The target was the DNA transformation protein tfoX from Verrucomicrobiota.

Target sequence: MPKPNEFVSHLLDLLRPLGDVRARAMFGGWGFYHAEKMFALVAFETFFVKADEASRTEFESLGLEPFTYEASGGKRAVMAYFTVPSDALESSPMLCDWARKGIEAAARAADGKRKAKPATRKPRHSRI

Starting antibody Fv, with the heavy and light chains each numbered sequentially: VH: EVQLVESGGGLVQPGGSLRLSCAASGFTSGNREMHWVRQAPGKGLEWVASIKTYNGKTYYADSVKGRFTISADTSKNTAYLQMNSLRAEDTAVYYCARTHGYGVLAYWGQGTLVTVSS VL: DIQMTQSPSSLSASVGDRVTITCRASQSIRNYLAWYQQKPGKAPKLLIYSATTLQSGVPSRFSGSRSGTDFTLTISSLQPEDFATYYCQQGYSFVATFGQGTKVEIK

This is the structural model for those sequences.
Amino acid sequence: MPKPNEFVSHLLDLLRPLGDVRARAMFGGWGFYHAEKMFALVAFETFFVKADEASRTEFESLGLEPFTYEASGGKRAVMAYFTVPSDALESSPMLCDWARKGIEAAARAADGKRKAKPATRKPRHSRI
Amino acid sequence: EVQLVESGGGLVQPGGSLRLSCAASGFTSGNREMHWVRQAPGKGLEWVASIKTYNGKTYYADSVKGRFTISADTSKNTAYLQMNSLRAEDTAVYYCARTHGYGVLAYWGQGTLVTVSS
Amino acid sequence: DIQMTQSPSSLSASVGDRVTITCRASQSIRNYLAWYQQKPGKAPKLLIYSATTLQSGVPSRFSGSRSGTDFTLTISSLQPEDFATYYCQQGYSFVATFGQGTKVEIK
């Protein structure tokens, strides 16, 4: 297993008060998990927290940006994971507050999947 | 106070070169995409180039490909547009702009005029 | 490149009128469509992003809609300060493109 880099290790230290936070290597970065649900990611030395319709406006109103990558044909693909304020990256209480929003969004997504379509669900390797 | 300030515009002969600068200040987070957009006198907006500041990847309009180069210096919060082999049709006000995501230009400078004329 | 065809190129309307401006993409751009307002001598100002989302500080008389590759900016009750040129812009491709613009004149 690849070792966490200095940035990822720093984030794990700040997030320790949440308990049960794990970082897992993934293609192009790191996934952050709590209760086996991905609530955040790191790509290009940048931390992004999961959002959903309930929380997205809070990120956008602060000018925080979604994770964007290039899909085939030079097309923009956007995931609902947003940057946090720069100050949060230096404060355990602040980072935990932002991370908690991601944990709640991940929990809401899991509830929606159970209610909407119980049949034919397949495990996703990158999310465990 | 959030601000984008362009500089480096001026009068230049066809075939000449200019370098534009865009200095960013007052933002609560580092910029991730910087864009140049131009507007010829009496004409509409034309997107020119962009850079992803975190990995250096660049994109260009076909009209400027091979002649213009966008770059960034994140330590100075500054983006640049190197314009070579300038033509009369490159005459425009050049704006820098910053996204807040989704390929959308939420923040704009006031522009700098480039005139390419014999 | 994705072409954005904007219409009309200009229009005249009275204060209080409902105004619509349309923009059509040459291929699917999903909801990656922005609308900008530009007044003479000024930089453009973002009005709407993601096709329908109002930018912070923009009056609620502005709205956006999408039907497939057709996008509409609506001003529900035109005000004197809405005299401007309006542009759509797709951001789906990393090679962005603007529509040709629509000049709105108040009469």
């Amino acid at each position: 297993m690849p070792k966490p880099n200095e940035f990822v290790s720093h984030l794990l230290d700040l997030l320790r008060p949440l308990g049960d936070v794990r970082a897992r290597a993934m293609f192009g970065g790191w996934g952050f998990y709590h209760a086996e649900k991905m609530f955040a990611l790191v790509a290009f030395e940048t931390f992004f927290v999961k959002a959903d319709e309930a929380s997205r406006t809070e990120f956008e109103s602060l000018g925080l940006e979604p994770f964007t990558y290039e899909a085939s044909g030079g097309k923009r693909a956007v995931m609902a994971y947003f940057t946090v304020p720069s100050d949060a990256l230096e404060s355990s209480p602040m980072l935990c507050d932002w991370a908690r929003k991601g944990i709640e969004a991940a929990a809401r997504a899991a509830d929606g999947k159970r209610k909407a379509k119980p049949a034919t669900r397949k495990p996703r390797h990158s999310r465990i | 106070e959030v601000q984008l300030v362009e500089s480096g515009g001026g009068l230049v002969q066809p075939g000449g070169s200019l370098r534009l600068s865009c200095a960013a200040s007052g933002f609560t987070s580092g910029n991730r995409e910087m864009h140049w957009v131009r507007q010829a006198p009496g004409k509409g907006l034309e997107w020119v180039a962009s850079i992803k500041t975190y990995n250096g990847k660049t994109y260009y309009a076909d009209s400027v490909k091979g002649r213009f180069t966008i770059s960034a210096d994140t330590s100075k919060n500054t983006a640049y547009l190197q314009m070579n082999s300038l033509r009369a049709e490159d005459t425009a006000v050049y704006y820098c702009a910053r996204t807040h995501g989704y390929g959308v230009l939420a923040y704009w400078g006031q522009g700098t005029l480039v005139t390419v004329s014999s | 490149d994705i072409q954005m065809t904007q219409s009309p190129s200009s229009l005249s309307a009275s204060v209080g009128d409902r105004v619509t401006i349309t923009c059509r993409a040459s291929q699917s751009i999903r909801n990656y469509l922005a609308w900008y307002q530009q007044k003479p001598g000024k930089a453009p100002k973002l009005l709407i992003y993601s096709a329908t989302t109002l930018q912070s500080g923009v009056p609620s008389r502005f709205s956006g809609s999408r039907s497939g590759t057709d996008f509409t900016l609506t001003i529900s009750s035109l005000q004197p300060e809405d005299f401007a040129t309006y542009y759509c812009q797709q951001g789906y491709s990393f090679v962005a493109t603007f529509g040709q613009g629509t000049k709105v004149e108040i009469k």

All structures and effects of substitutions were inferred from computational predictions, not measured.

## Variant 1: heavy Y59F + heavy R98G + light Y49I

In the starting design, the first reference, heavy Y59 hydrogen-bonded to target E70, heavy R98 formed a salt bridge with target E65, and light Y49 hydrogen-bonded to target E60. Replacing all three weakened predicted binding.

Heavy F59 only grazed E70, heavy G98 had no stable partner, and light I49 lay against E60 without a hydrogen bond. Losing polar bonds to the target's glutamates probably hurt, although no single substitution could be blamed.

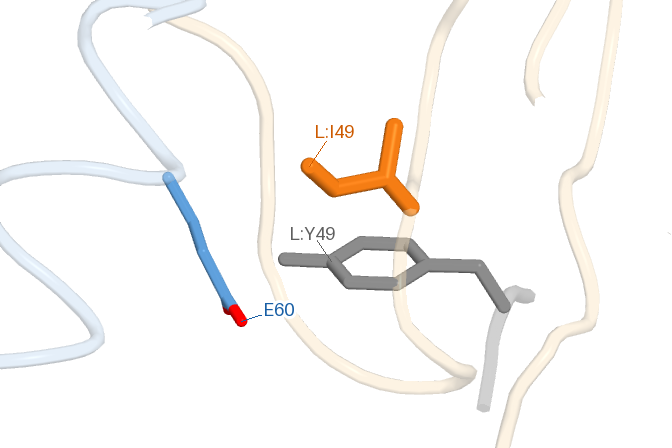
Light Y49I beside target E60, with the old side chain gray, the new one orange and the target blue. Only one of the repeated predictions is pictured each time, with dashes for its possible hydrogen bonds; a bond that most other predictions lack is treated as absent in the text.

## Variant 2: heavy N55V

Heavy N55, in CDR-H2, rested against target F44. With valine there, predicted binding was weaker.

Valine still touched F44, and a nonpolar side chain would ordinarily suit an aromatic neighbor. The contacts did not explain the loss.

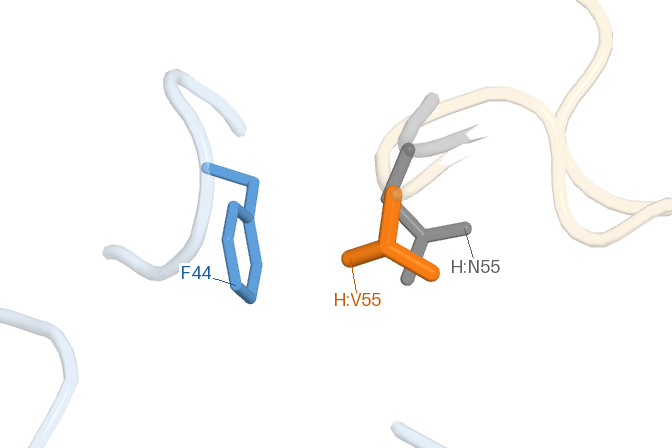
Heavy N55V next to target F44.

## Variant 3: heavy Y102L

In CDR-H3, heavy Y102 hydrogen-bonded to target E60 and lay against target P66 and V78. Leucine reduced the predicted binding strength.

Only the V78 contact survived. Tyrosine probably suited this mixed surface because its ring covered nonpolar residues while its hydroxyl reached a carboxylate, a combination leucine cannot offer.

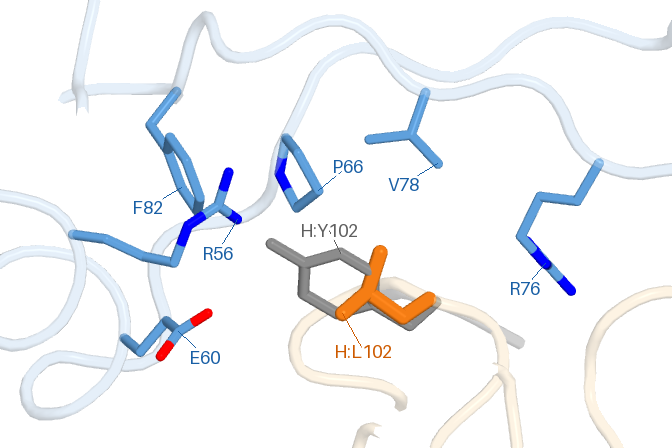
Heavy Y102L among target residues including E60, P66 and V78.

## Variant 4: light Y32K

Light Y32, in CDR-L1, sat against target R76 and V78. Predicted binding became much weaker with lysine.

The complex could no longer be modelled with confidence, so the new contacts were unknown. Removing a flat ring and placing a positive charge near the target's arginine may both have contributed.

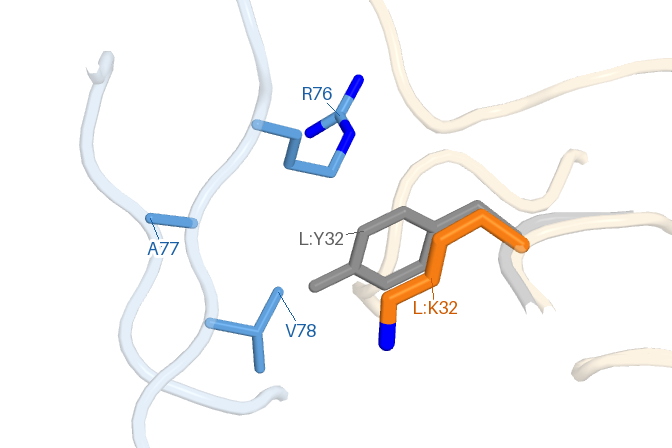
Light Y32K laid onto the reference pose, near target R76, A77 and V78.

## Variant 5: light Y92Q

Light Y92, in CDR-L3, leaned on target K75 and shared a backbone-to-backbone hydrogen bond with target R76. The glutamine variant was predicted to bind more weakly.

The backbone bond remained, but the K75 contact disappeared. Light R30 gained a bond to the R76 backbone, while heavy T28 and R32 lost contacts. A ring probably supported lysine's long aliphatic stem better than glutamine did.

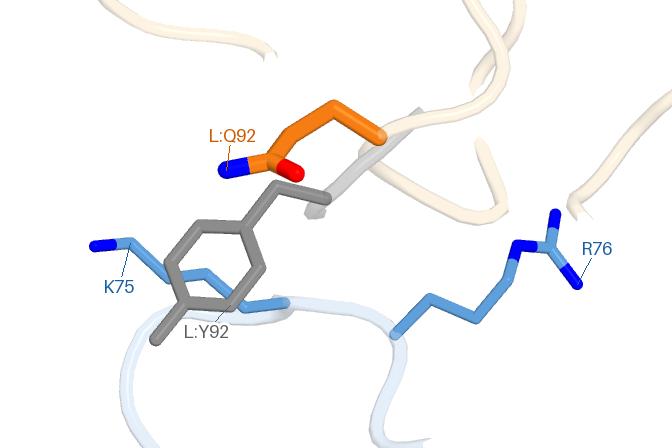
Light Y92Q with target K75 and R76.

## Variant 6: light G91D + Y92F + F94R

Light G91 and Y92 both hydrogen-bonded through their backbones to target R76. Light F94 touched target Y69, E70, K75 and R76 and made a backbone bond with target G74. Together, the substitutions sharply weakened predicted binding.

No reliable arrangement of the complex emerged. Aspartate may have crowded the glycine site, or the new arginine may have been repelled by target K75 and R76, but these effects could not be separated.

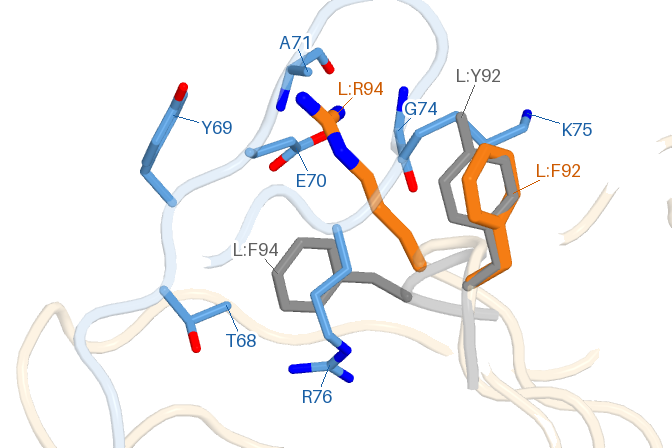
Light F94R and Y92F laid onto the reference pose, near target Y69, E70, G74, K75 and R76.

## Variant 7: heavy G101L

Heavy G101, in CDR-H3, only brushed target E65 and P66. Adding a leucine side chain made predicted binding weaker.

Leucine did reach target E60 and P66, and heavy K52 and H100 gained contacts. However, heavy T28 lost its bond to target S86, and heavy R32 lost target T46 and F48. The added bulk seemed to gain local packing at the expense of CDR-H1.

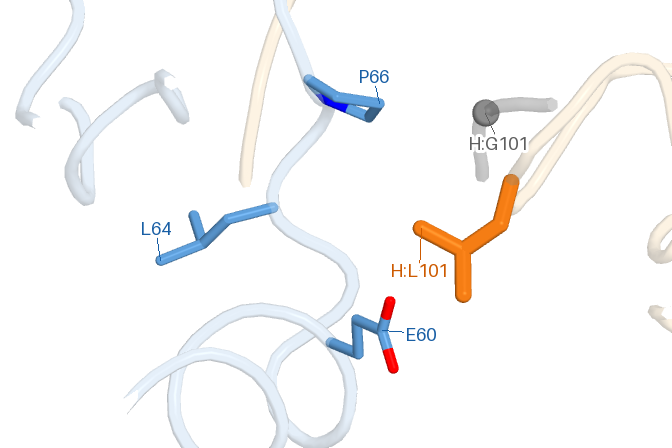
Heavy G101L near target E60, L64 and P66.

## Variant 8: light Y32P

Proline replaced light Y32, whose ring lay on target R76 and V78. The result was far weaker predicted binding.

The binder's placement was too uncertain to assign contacts. Proline may have distorted the loop, but since lysine had fared similarly, loss of the aromatic ring was the simplest shared explanation.

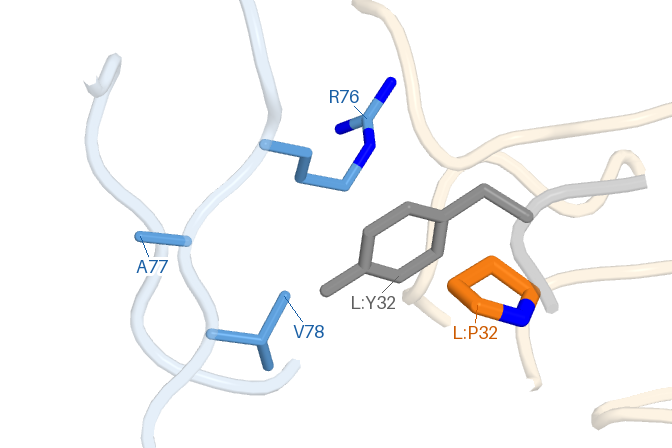
Light Y32P beside target R76, A77 and V78.

## Variant 9: heavy E33V

Heavy E33, in CDR-H1, formed a salt bridge with target R76. Changing it to valine left predicted binding much weaker.

There was no dependable model of the complex. Short, uncharged valine cannot pair with arginine, so the size of the loss suggested that this salt bridge helped anchor the interface.

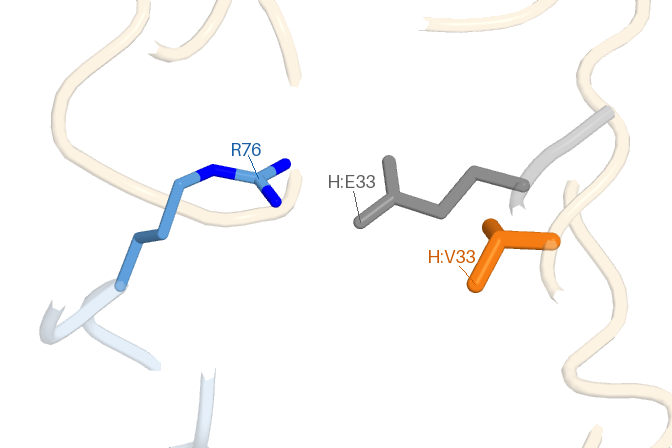
Heavy E33V laid onto the reference pose, beside target R76.

## Variant 10: heavy R98E

This substitution reversed the charge of heavy R98, the CDR-H3 salt-bridge partner of target E65. Predicted binding weakened, and the starting design remained the reference.

Heavy E98 found no lasting contact, and the binder shifted. Heavy N31 gained a bond to the backbone of target P66, while heavy T28 and R32 lost contacts. As with glycine in variant 1, the missing salt bridge was a plausible cause, here perhaps compounded by repulsion.

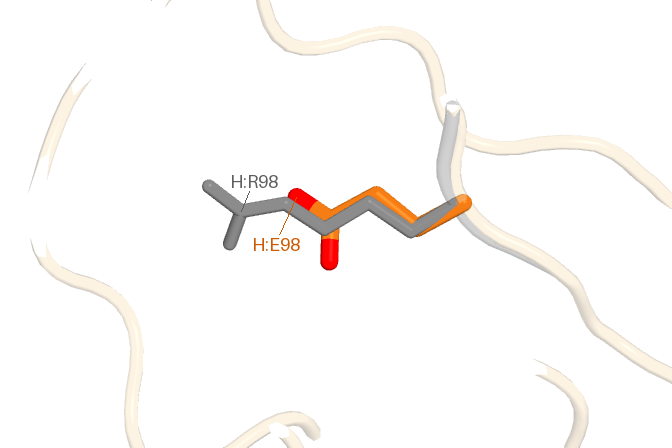
Heavy R98E, with the old binder laid onto the new pose and no target residue close enough to draw.

## Variant 11: heavy H100M

Heavy H100, in CDR-H3, made only glancing contact with target L64, E65 and P66. Methionine strengthened predicted binding, and this variant became the reference.

Heavy M100 settled against target E60. Its flexible side chain probably reached a surface that the rigid histidine ring fitted poorly, without costing contacts elsewhere.

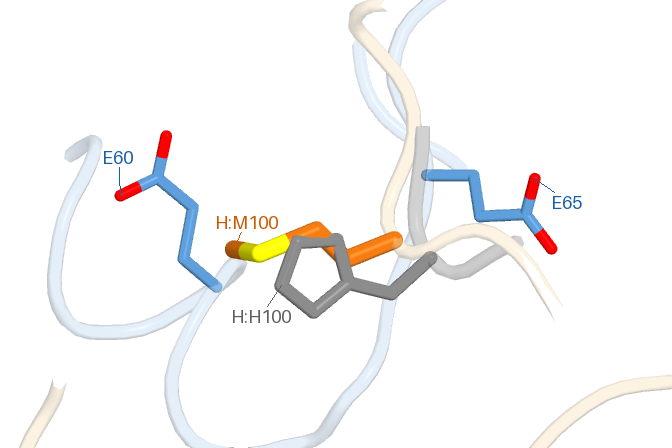
Heavy H100M with target E60 and E65.

## Variant 12: light R30E

Light R30, in CDR-L1, had no consistent target partner. With glutamate, predicted binding was weaker than in the new reference.

Light E30 formed a salt bridge with target K75, and heavy Y54 and light Y32 gained bonds to the target backbone. Meanwhile, heavy K52 lost a salt bridge with target E70, and light F94 lost its K75 contact. The new interactions apparently did not repay the rearrangement.

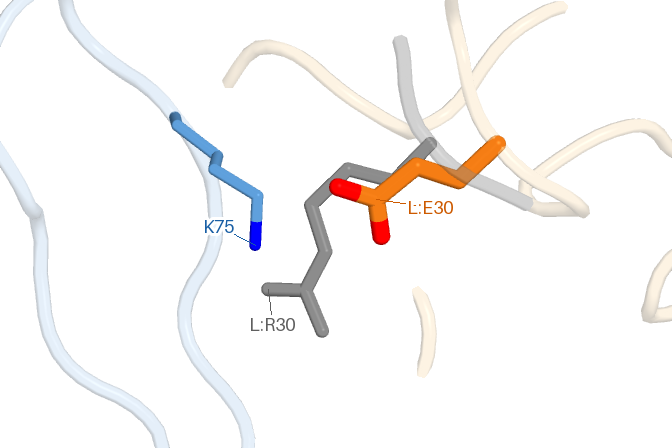
Light R30E next to target K75.

## Variant 13: heavy K52H + light Y32F + light A96D

In the reference, heavy K52 paired with target E70, light Y32 covered target R76 and V78, and light A96 made no regular contact. The combination gave stronger predicted binding and was carried forward as the reference.

Heavy H52 gave up the salt bridge and just grazed R76, light F32 preserved the ring contacts, and light D96 had no stable partner. These contacts did not explain the gain or single out a substitution. They did suggest that light position 32 needed its ring more than its hydroxyl.

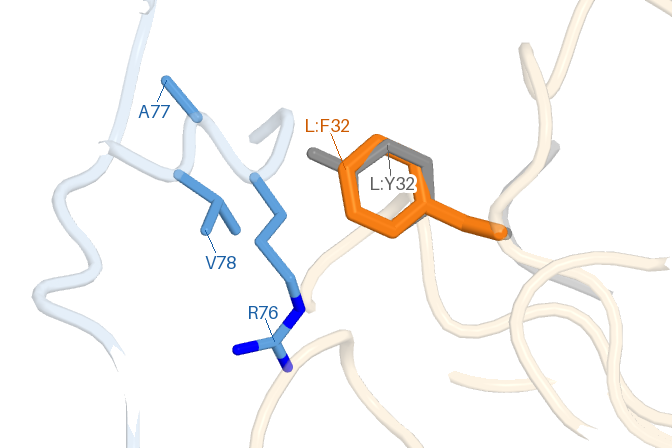
Light Y32F against target R76, A77 and V78.

## Variant 14: heavy R32T + K57A + M100V

Heavy R32 hydrogen-bonded to target T46 and touched target F48 and E65. Heavy K57 formed a salt bridge with target E70, and heavy M100 rested on target E60. Shortening all three produced weaker predicted binding.

Heavy T32 hydrogen-bonded to E65, heavy A57 lost contact, and heavy V100 only skimmed target L64 and P66. The lost reach probably outweighed gains elsewhere, including a salt bridge from light D96 to target R76, though each substitution's share was unknown.

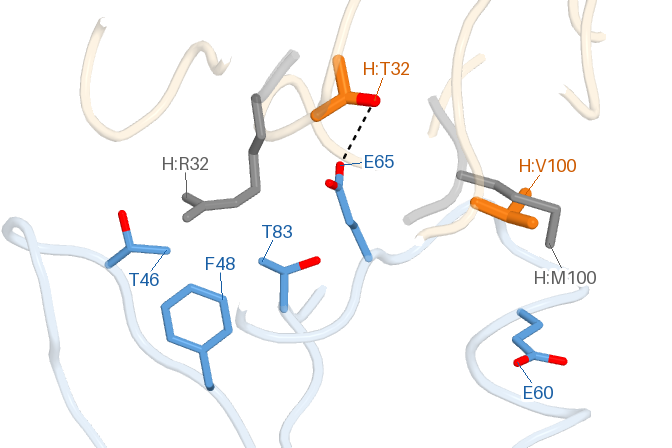
Heavy R32T and M100V near target T46, F48, E60 and E65.

## Variant 15: light V95P

Light V95, in CDR-L3, made no persistent contact with the target. Predicted binding was stronger with proline, which was kept in the reference.

Proline did not engage the target either, but the binder shifted. Heavy S29 and G30 gained contacts with target T46, heavy T28 traded hydrogen bonds for packing against target S86, and heavy R32 left target F48. Proline may have acted indirectly by constraining the loop's shape.

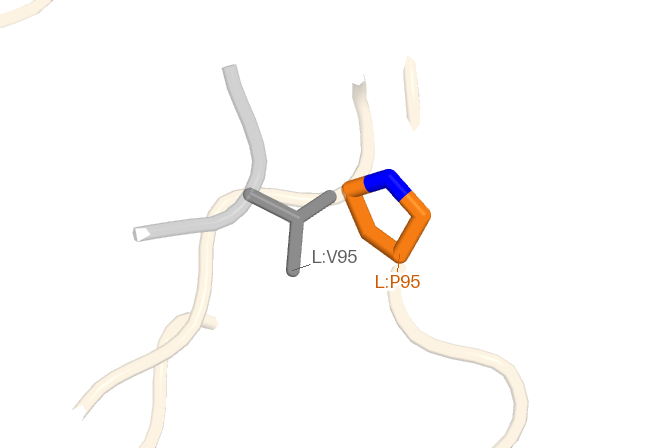
Light V95P, with no target residue close enough to draw.

## What the target wanted from a binder

The best design was variant 15, carrying heavy K52H + H100M and light Y32F + V95P + A96D. Its interface was modelled confidently, and its predicted binding was much stronger than that of the starting design.

Final sequence: VH: EVQLVESGGGLVQPGGSLRLSCAASGFTSGNREMHWVRQAPGKGLEWVASIHTYNGKTYYADSVKGRFTISADTSKNTAYLQMNSLRAEDTAVYYCARTMGYGVLAYWGQGTLVTVSS VL: DIQMTQSPSSLSASVGDRVTITCRASQSIRNFLAWYQQKPGKAPKLLIYSATTLQSGVPSRFSGSRSGTDFTLTISSLQPEDFATYYCQQGYSFPDTFGQGTKVEIK

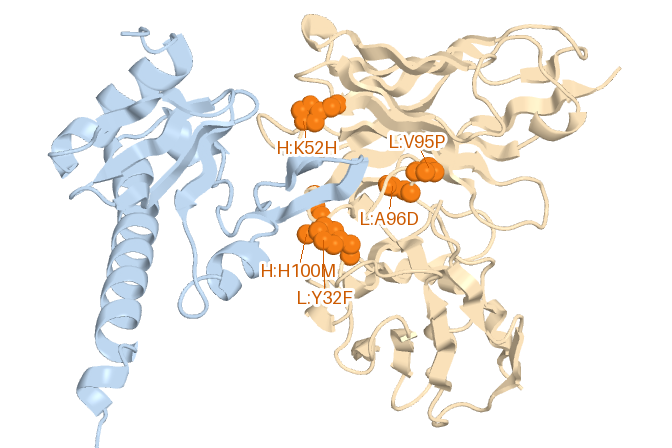
The final complex, with the target pale blue, the binder pale orange and side chains that differ from the start as orange spheres.

The predictions favored surrounding target R76 with acidic and aromatic side chains. Heavy E33 and light D96 supplied salt bridges, light F32 and F94 supplied rings, and light Y92 covered neighboring target K75. The backbones of light G91, Y92 and F94 bonded to this same stretch, with proline favored at light position 95.

The target's glutamates favored positive charges and hydroxyl groups: heavy R98 for E65, heavy K57 and Y59 for E70, and heavy Y102 for E60. Flexible methionine suited heavy position 100, where it ended up against target E65. Heavy N31 and R32 added hydrogen bonds, while heavy H52 and Y54 lay against target F44.

The predictions argued most strongly against removing the ring at light 32, removing the acid at heavy 33, or changing light 91, 92 and 94 together to introduce charges. They also disfavored valine at heavy 55, leucine at heavy 101 or 102, and glutamate at heavy 98 or light 30, even where the new side chain made contacts of its own.